The binder covered a mostly hydrophobic patch on a universal stress protein from Chloroflexota, where the face of a helix lies beside a beta strand near the end of the chain. The helix offered side chains to nestle against, and the strand offered an exposed backbone edge for hydrogen bonding.

Target sequence: MQRILVPLDGSPLAEAILPYVEELASRLSASVHLVRVVPLARQLATAGMVGSGGIDGISGSDIRAIDEAVAAQMQEARTYLEQQASRLQSRGIKVQWEVRQGGAAEAVIKCALEKNSDLIAISTHGRTGLGRLVFGSVFDRVLRDAGIPVLVVKPTHKGGASASGAAHA

Starting minibinder, 64 residues: MSPEEREIMKKIVAIVREFLKVKRELARAGDPEEIERLAKRYRKLFKAISDPDNQVGLYDKVLQ

Co-folded model of the target and the binder:
Amino acid sequence: MQRILVPLDGSPLAEAILPYVEELASRLSASVHLVRVVPLARQLATAGMVGSGGIDGISGSDIRAIDEAVAAQMQEARTYLEQQASRLQSRGIKVQWEVRQGGAAEAVIKCALEKNSDLIAISTHGRTGLGRLVFGSVFDRVLRDAGIPVLVVKPTHKGGASASGAAHA
Amino acid sequence: MSPEEREIMKKIVAIVREFLKVKRELARAGDPEEIERLAKRYRKLFKAISDPDNQVGLYDKVLQ
Repeated sequence: MQRILVPLDGSPLAEAILPYVEELASRLSASVHLVRVVPLARQLATAGMVGSGGIDGISGSDIRAIDEAVAAQMQEARTYLEQQASRLQSRGIKVQWEVRQGGAAEAVIKCALEKNSDLIAISTHGRTGLGRLVFGSVFDRVLRDAGIPVLVVKPTHKGGASASGAAHA
Repeated sequence: MSPEEREIMKKIVAIVREFLKVKRELARAGDPEEIERLAKRYRKLFKAISDPDNQVGLYDKVLQ
């Protein structure tokens, strides 16, 4: 059975991969593994605390706020993946999902190796050159380092959302 | 899904199916002549496909 790893981050851009995954999994009788990566606690602290003391200014109340933010993001990611998995399961697709914490590219690569994935399916932004795709840094690393074939979708409109009356991804 | 989108999806599925099959055969191949033949076929499957809303590519670093 072919195993398809699908990184998702909750954005319409990432979700543009899902119609392709649905058709691939159905026609190949493949299983799907959904993964969402939540940033490390230090990355969340930095993003939320553009503060005077930098890292050395972190208090006990700041630590609790960081812990709460991580828990909220983990729960949101879990709920999100359950919803996407339900969509795929309604089409008879065998689906598993997980949330990982860490750097996005590294987590995706490690997940693919641990799950013995046969294909990684991603949607990403990139500048279109004639006959080639140019990707963001996270997905560039996945393409270079995963050692597994990668199906890439680059939406011609932003996020794979409706454009000129087109349906959602 | 429109009939046009469905045709494009069928093409993508067919390319991915063959790509994964040839990749598996390459991993098993021991004969240099067989390896070269499979590698040529694998590179021919490495394509970009445009549909109305998306550009689609299939990549493996072995071929890049």

Nothing was measured in a lab: every structure and outcome here was computed.

At the start, the binder's first helix laid M9, I12, V13, V16 and R17 along the target helix running from P19 to L28, while its F19 and K23 met target P149. The binder's tail, around its third helix, followed the target strand, making backbone hydrogen bonds to V150, V152 and K154. Each mutant of the binder was compared with the template, meaning the best design up to that point.

The takeaway for L58V was that predicted binding deteriorated. In the binder's third helix, valine still touched target L151, as leucine had, but the hydrogen bonds from binder D53 to target T156 disappeared. A shorter side chain that branches close to the backbone may have seated the tail less comfortably.

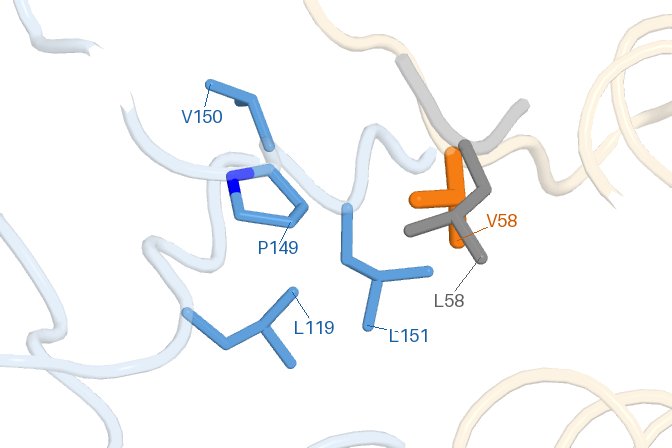
L58V beside target L119, P149, V150 and L151, with the old side chain in gray, the new one in orange and target residues in blue. These views use one predicted model apiece and draw its polar contacts as dashes; some don't hold up in repeat predictions, and the text doesn't count them.

The binder was next altered by F19H, and its modelled grip loosened. Both rings rested on target P149 from the first helix, though neighboring binder K23 lost its contact with that proline. Histidine is smaller and more polar than phenylalanine, so it probably made a poorer cover for the nonpolar proline ring.

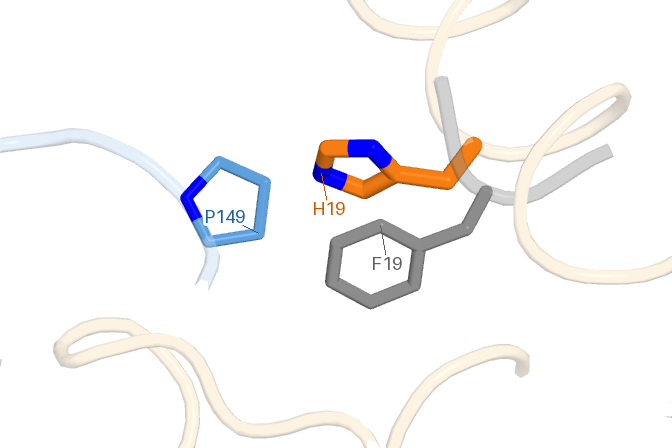
F19H next to target P149.

P3E was predicted to be unfavorable for binding. Neither residue, at the start of the first helix, had a lasting contact with the target. Binder D53 again let go of target T156 and new hydrogen bonds appeared along the tail, but these distant changes offered no clear explanation.

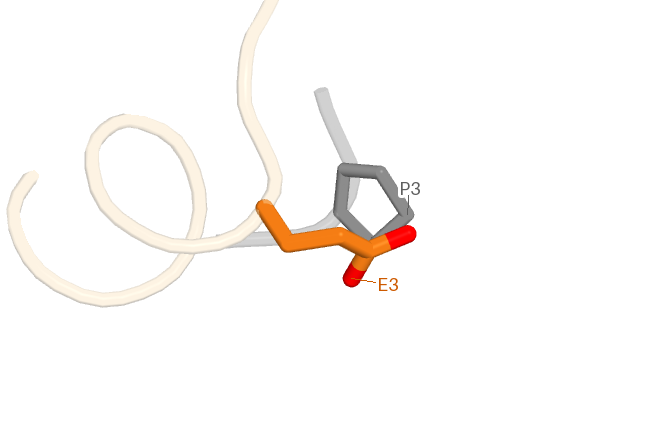
P3E, with no target residue near enough to draw.

The double mutant K23L and Q55N might well bind less tightly than the template, according to the prediction. Leucine kept the lysine's contact with target P149. In the tail, asparagine gave up glutamine's contact with target L133 and hydrogen-bonded to target Y20, while binder N54 lost its own bond to that tyrosine. Neither mutation could be blamed individually.

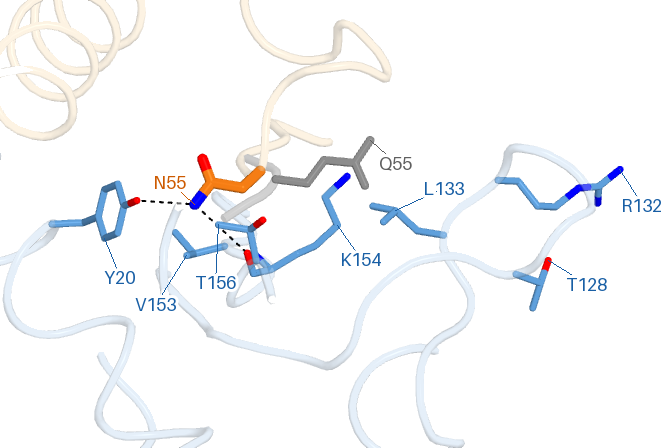
Q55N among target residues including Y20, L133, K154 and T156.

With K23Y, computed binding deteriorated relative to the template. Tyrosine also lay against target P149, yet the tail lost hydrogen bonds to target Y20 and T156. Both uncharged replacements had now appeared in poorer mutants, hinting that this position preferred a flexible, positive side chain.

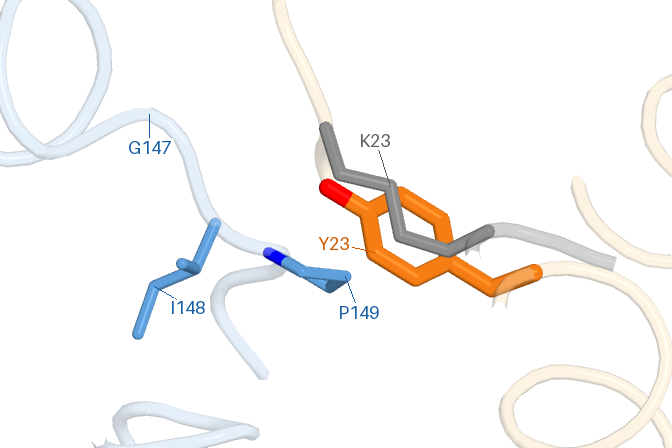
K23Y beside target G147, I148 and P149.

Predicted affinity decreased following M1L and L20I. Leucine at the binder's N-terminus reached target P19, Y20 and E23, where methionine had made no steady contact, and isoleucine kept target Q2 while adding D118. Elsewhere, binder R6 formed a salt bridge with target E23, but binder I12 left target Y20 and binder K10 approached the like-charged target R27. Those costs may have outweighed the gains, though which mutation caused them was unclear.

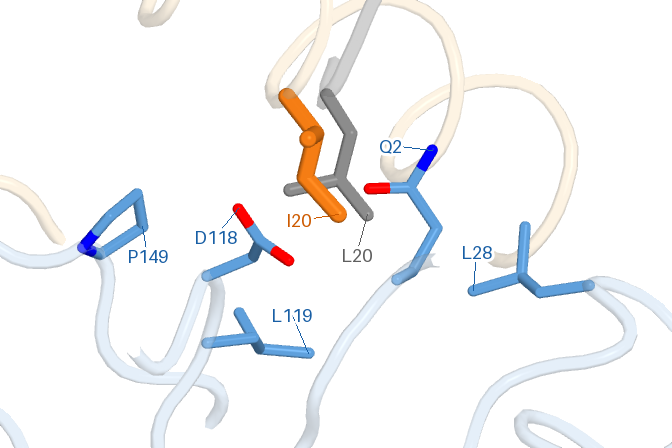
L20I among target Q2, L28, D118, L119 and P149.

For R17I, the takeaway was improved binding in the model. Arginine, in the first helix, had touched target L28 and hydrogen-bonded to the backbone of target R27. Isoleucine gave up that bond and nestled against both residues, plausibly supplying a better nonpolar surface while removing a positive charge near R27. The backbone-to-backbone bond between binder D53 and target T156 vanished here too, so its loss was a doubtful explanation for earlier declines. This mutant became the template.

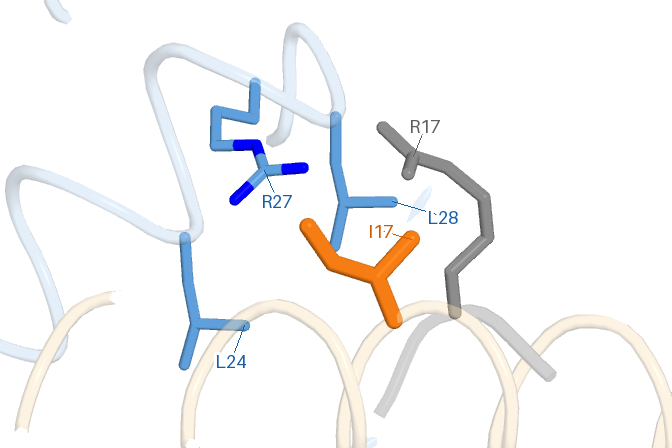
R17I beside target L24, R27 and L28.

Altering the binder with K23R left its predicted grip about as it was. Arginine retained the contact with target P149 and added a hydrogen bond to the backbone of target G147. That fitted the suspected preference for a long, positive side chain, but the added bond brought no clear benefit, and the template kept lysine.

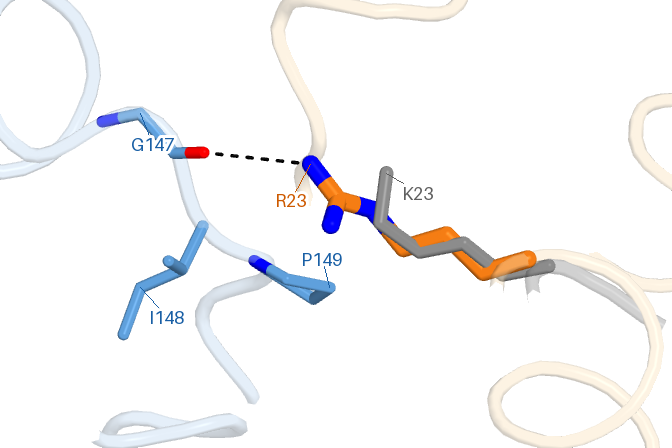
K23R beside target G147, I148 and P149.

R24K had essentially no effect on computed binding. The first-helix arginine had only grazed target Q2, and lysine made no lasting contact. A swap that preserved charge at the rim of the interface apparently mattered little, and it was not retained.

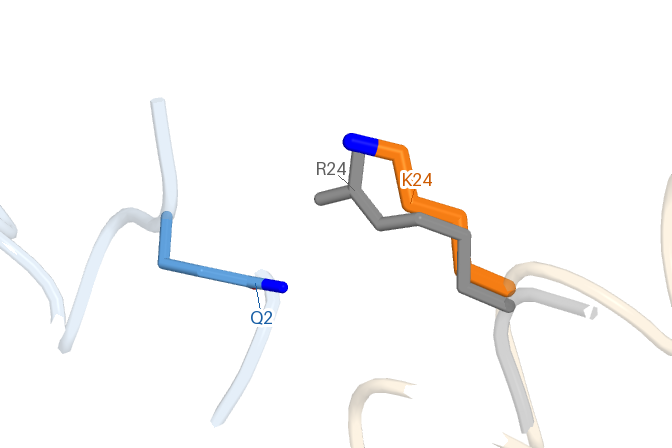
R24K near target Q2.

Taken alone, K10I might well bind far less tightly than the template, the prediction suggested. The first-helix lysine had lain against target E23, a reasonable pairing of opposite charges. With isoleucine, the model could not place the binder reliably, leaving no new contacts to interpret. Losing a charged, water-friendly side chain may have mattered, but the cause remained uncertain.

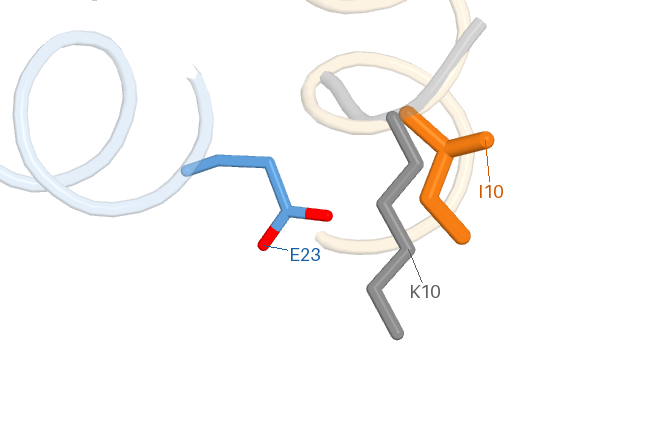
K10I near target E23, with the mutant laid onto the earlier design's pose.

With Y59F, predicted binding held steady. The third-helix tyrosine had touched target F135, L143 and V152 and made a backbone hydrogen bond with target V150, whereas phenylalanine had no stable contact. The pose shifted, and the second helix stepped in: binder F46 met target P149, while binder I49 met target L151 and bonded to the V152 backbone. The strand seemed able to accept either part of the binder. The template kept tyrosine.

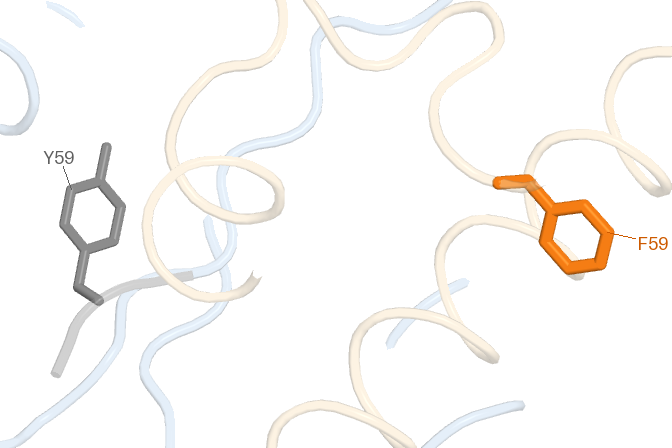
Y59F, with the old binder laid onto the new pose and no target residue near enough to draw.

Modelled affinity increased following G57E. Glycine had made a backbone hydrogen bond with target V152, but glutamate had no steady contact, and the pose shifted. Binder I49 now paired with V152, binder V16 reached target L119, and binder K23 bonded to the backbone of target G147. Glutamate is bulkier than glycine and more inclined to form a helix, so it may have drawn the tail away from the strand and favored the second helix there. This mutant, which also carried R17I, became the template.

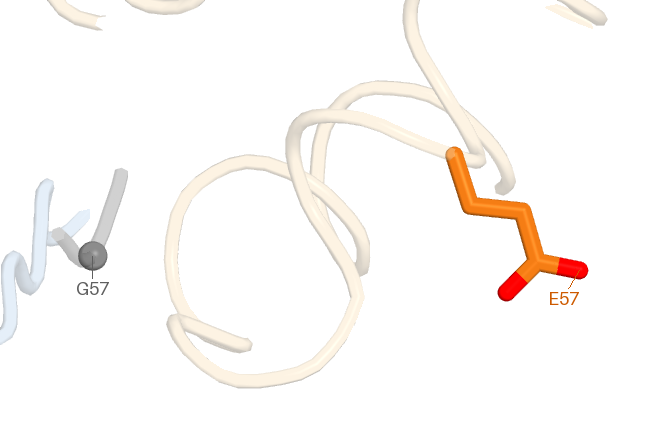
G57E, with the old binder laid onto the new pose and no target residue near enough to draw.

The takeaway for I49K with P52E was weaker predicted binding. Binder I49 had covered target P149 and L151 besides bonding to V152, and binder P52, in the following loop, had rested on target V152 and V153. Neither charged replacement held a contact, and the pose moved, with binder Q55 returning to target K154. Charges probably suited this hydrophobic strand poorly, although the two effects were not separated.

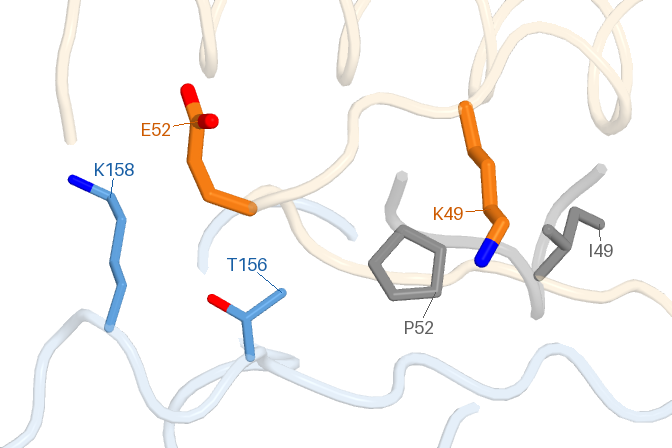
I49K and P52E with target T156 and K158, the old binder laid onto the new pose.

When F19H was introduced into this newer template, the computed grip loosened. Histidine once more kept the contact with target P149, and binder E5 lost touch with target H157. The same result in both poses strengthened the inference that P149 favored a nonpolar ring as its partner.

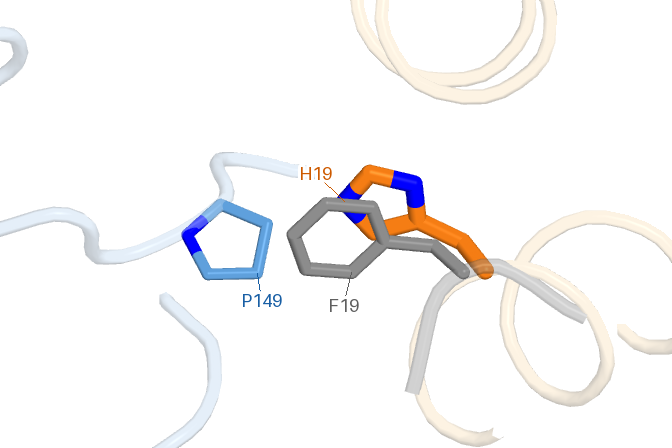
F19H against target P149.

P52S was predicted to be roughly neutral. Serine stayed against target V152 and exchanged proline's contact with target V153 for one with K154, while binder I49 lost its backbone bond to V152. The loop apparently tolerated a small polar residue, but proline remained in the template.

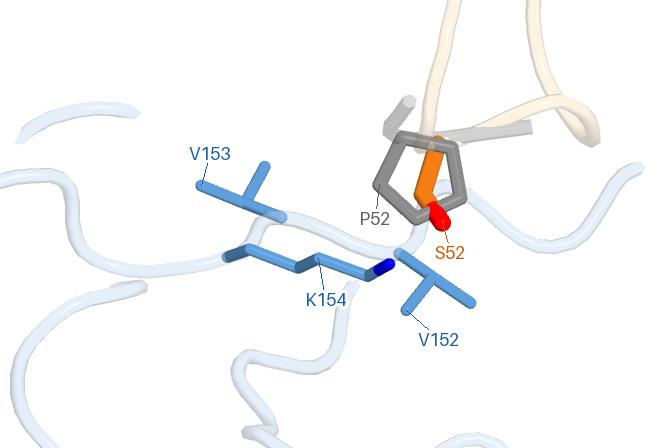
P52S beside target V152, V153 and K154.

In the model, the mutant combining Y42N and P52Y might well bind as tightly as the template. Binder Y42, in the second helix, had only brushed target G147, and P52 had lain on target V152 and V153. Neither replacement made a lasting contact. The pose shifted and earlier contacts returned, including binder Q55 with target K154, perhaps compensating for those lost. Neither mutation was kept.

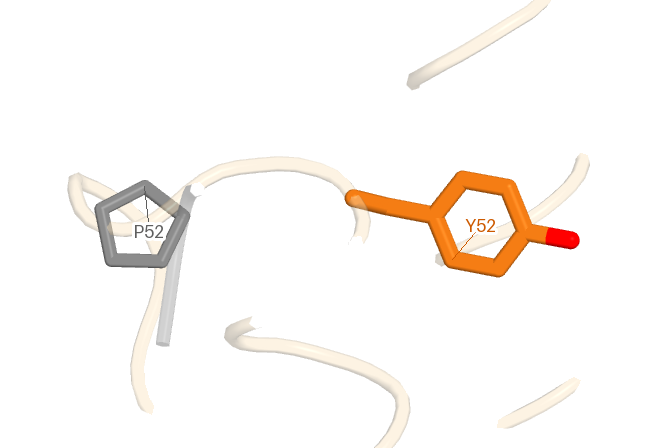
P52Y, with the old binder laid onto the new pose and no target residue near enough to draw.

With I12K, computed binding held steady against the template. Isoleucine had leaned on target Y20 from the first helix, and lysine did not. The pose moved, bringing binder V13 onto Y20 and taking binder V16 off target L119 and L151. The binder seemed to accommodate the charge by repositioning, and the template was unchanged.

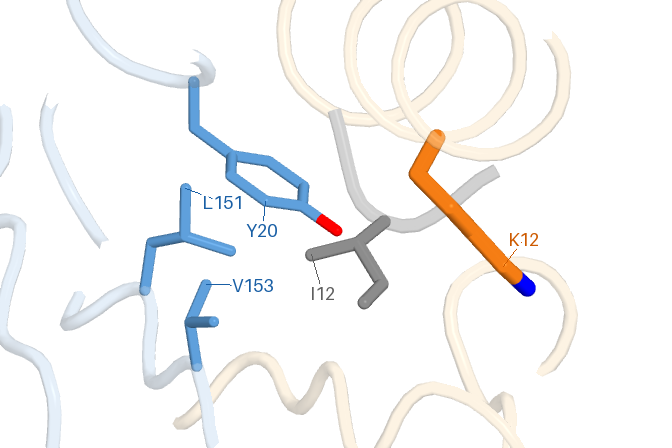
I12K near target Y20, L151 and V153, with the old binder laid onto the new pose.

Predicted affinity decreased sharply following M9D. Methionine had stretched from the first helix across target P19, Y20 and E23. Aspartate touched only Y20, albeit with a hydrogen bond, and binder V13 and V16 lost target L24 and L119, respectively. A short, negative side chain probably covered too little of the helix and sat poorly near the acidic E23. A new salt bridge between binder K23 and target D118 did not make up for it.

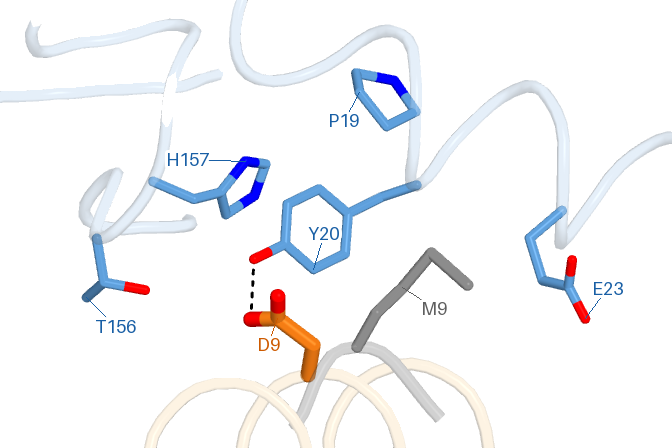
M9D among target P19, Y20, E23, T156 and H157.

For D31K with I49L, the takeaway was improved predicted binding. Binder position 31, in a loop, had no steady target contact with either residue. Leucine preserved isoleucine's contacts with target P149 and L151 and its backbone bond with V152. Leucine's shape or the charge reversal in the loop could have helped, but the contacts did not explain the gain, and neither mutation was tested alone. Both were carried forward.

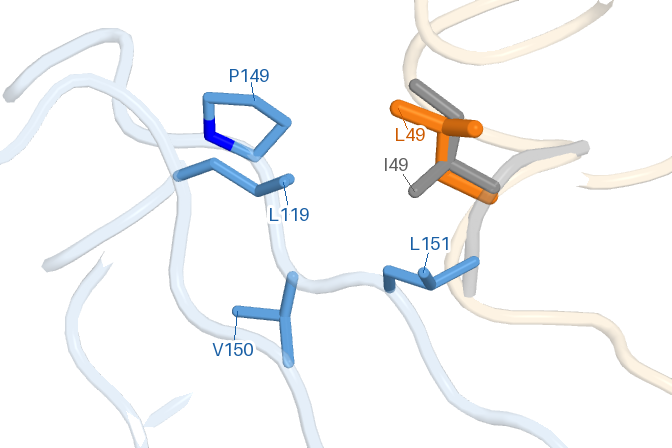
I49L beside target L119, P149, V150 and L151.

That mutant was the best design overall. With R17I, D31K, I49L and G57E, it was predicted to bind far better than the starting binder, through a confidently modelled interface.

Final sequence: MSPEEREIMKKIVAIVIEFLKVKRELARAGKPEEIERLAKRYRKLFKALSDPDNQVELYDKVLQ

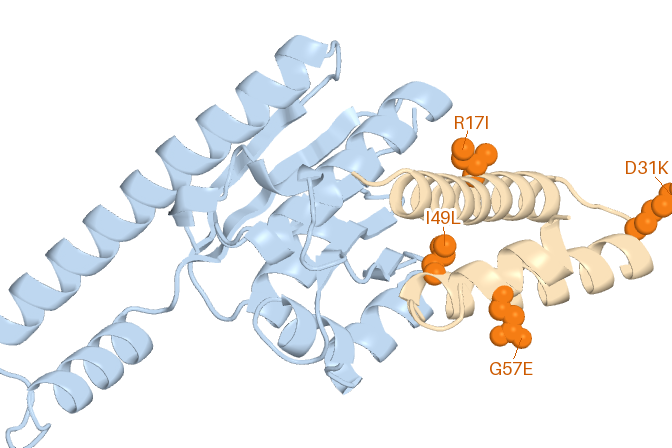
The whole final complex, with the target in pale blue, the binder in pale orange and side chains that differ from the start as orange spheres.

On the target helix, the predictions favored a mostly nonpolar binder face: a long side chain such as M9 across target P19, Y20 and E23, the compact V13 and V16 against target L24, and I17 against target R27 and L28. Around target P149 they favored the binder's nonpolar F19 ring, with a long, positive residue at binder position 23 within reach of the target G147 backbone.

Along the target strand, the favored design combined hydrophobic cover with backbone pairing. Binder F46 and L49 shared target P149, L49 also covered target L151, and the L49 and S50 backbones bonded to target V152 and V150. Glutamate at binder position 57 favored this arrangement without steadily touching the target, while positions 12, 24 and 52 tolerated some change.

The predictions argued most strongly against aspartate at binder position 9 and isoleucine at 10. They also disfavored histidine at 19, tyrosine at 23, and charges introduced together at 49 and 52. Across these mutants, an added hydrogen bond or salt bridge was a poor guide to predicted binding, especially when it came at the cost of hydrophobic contact.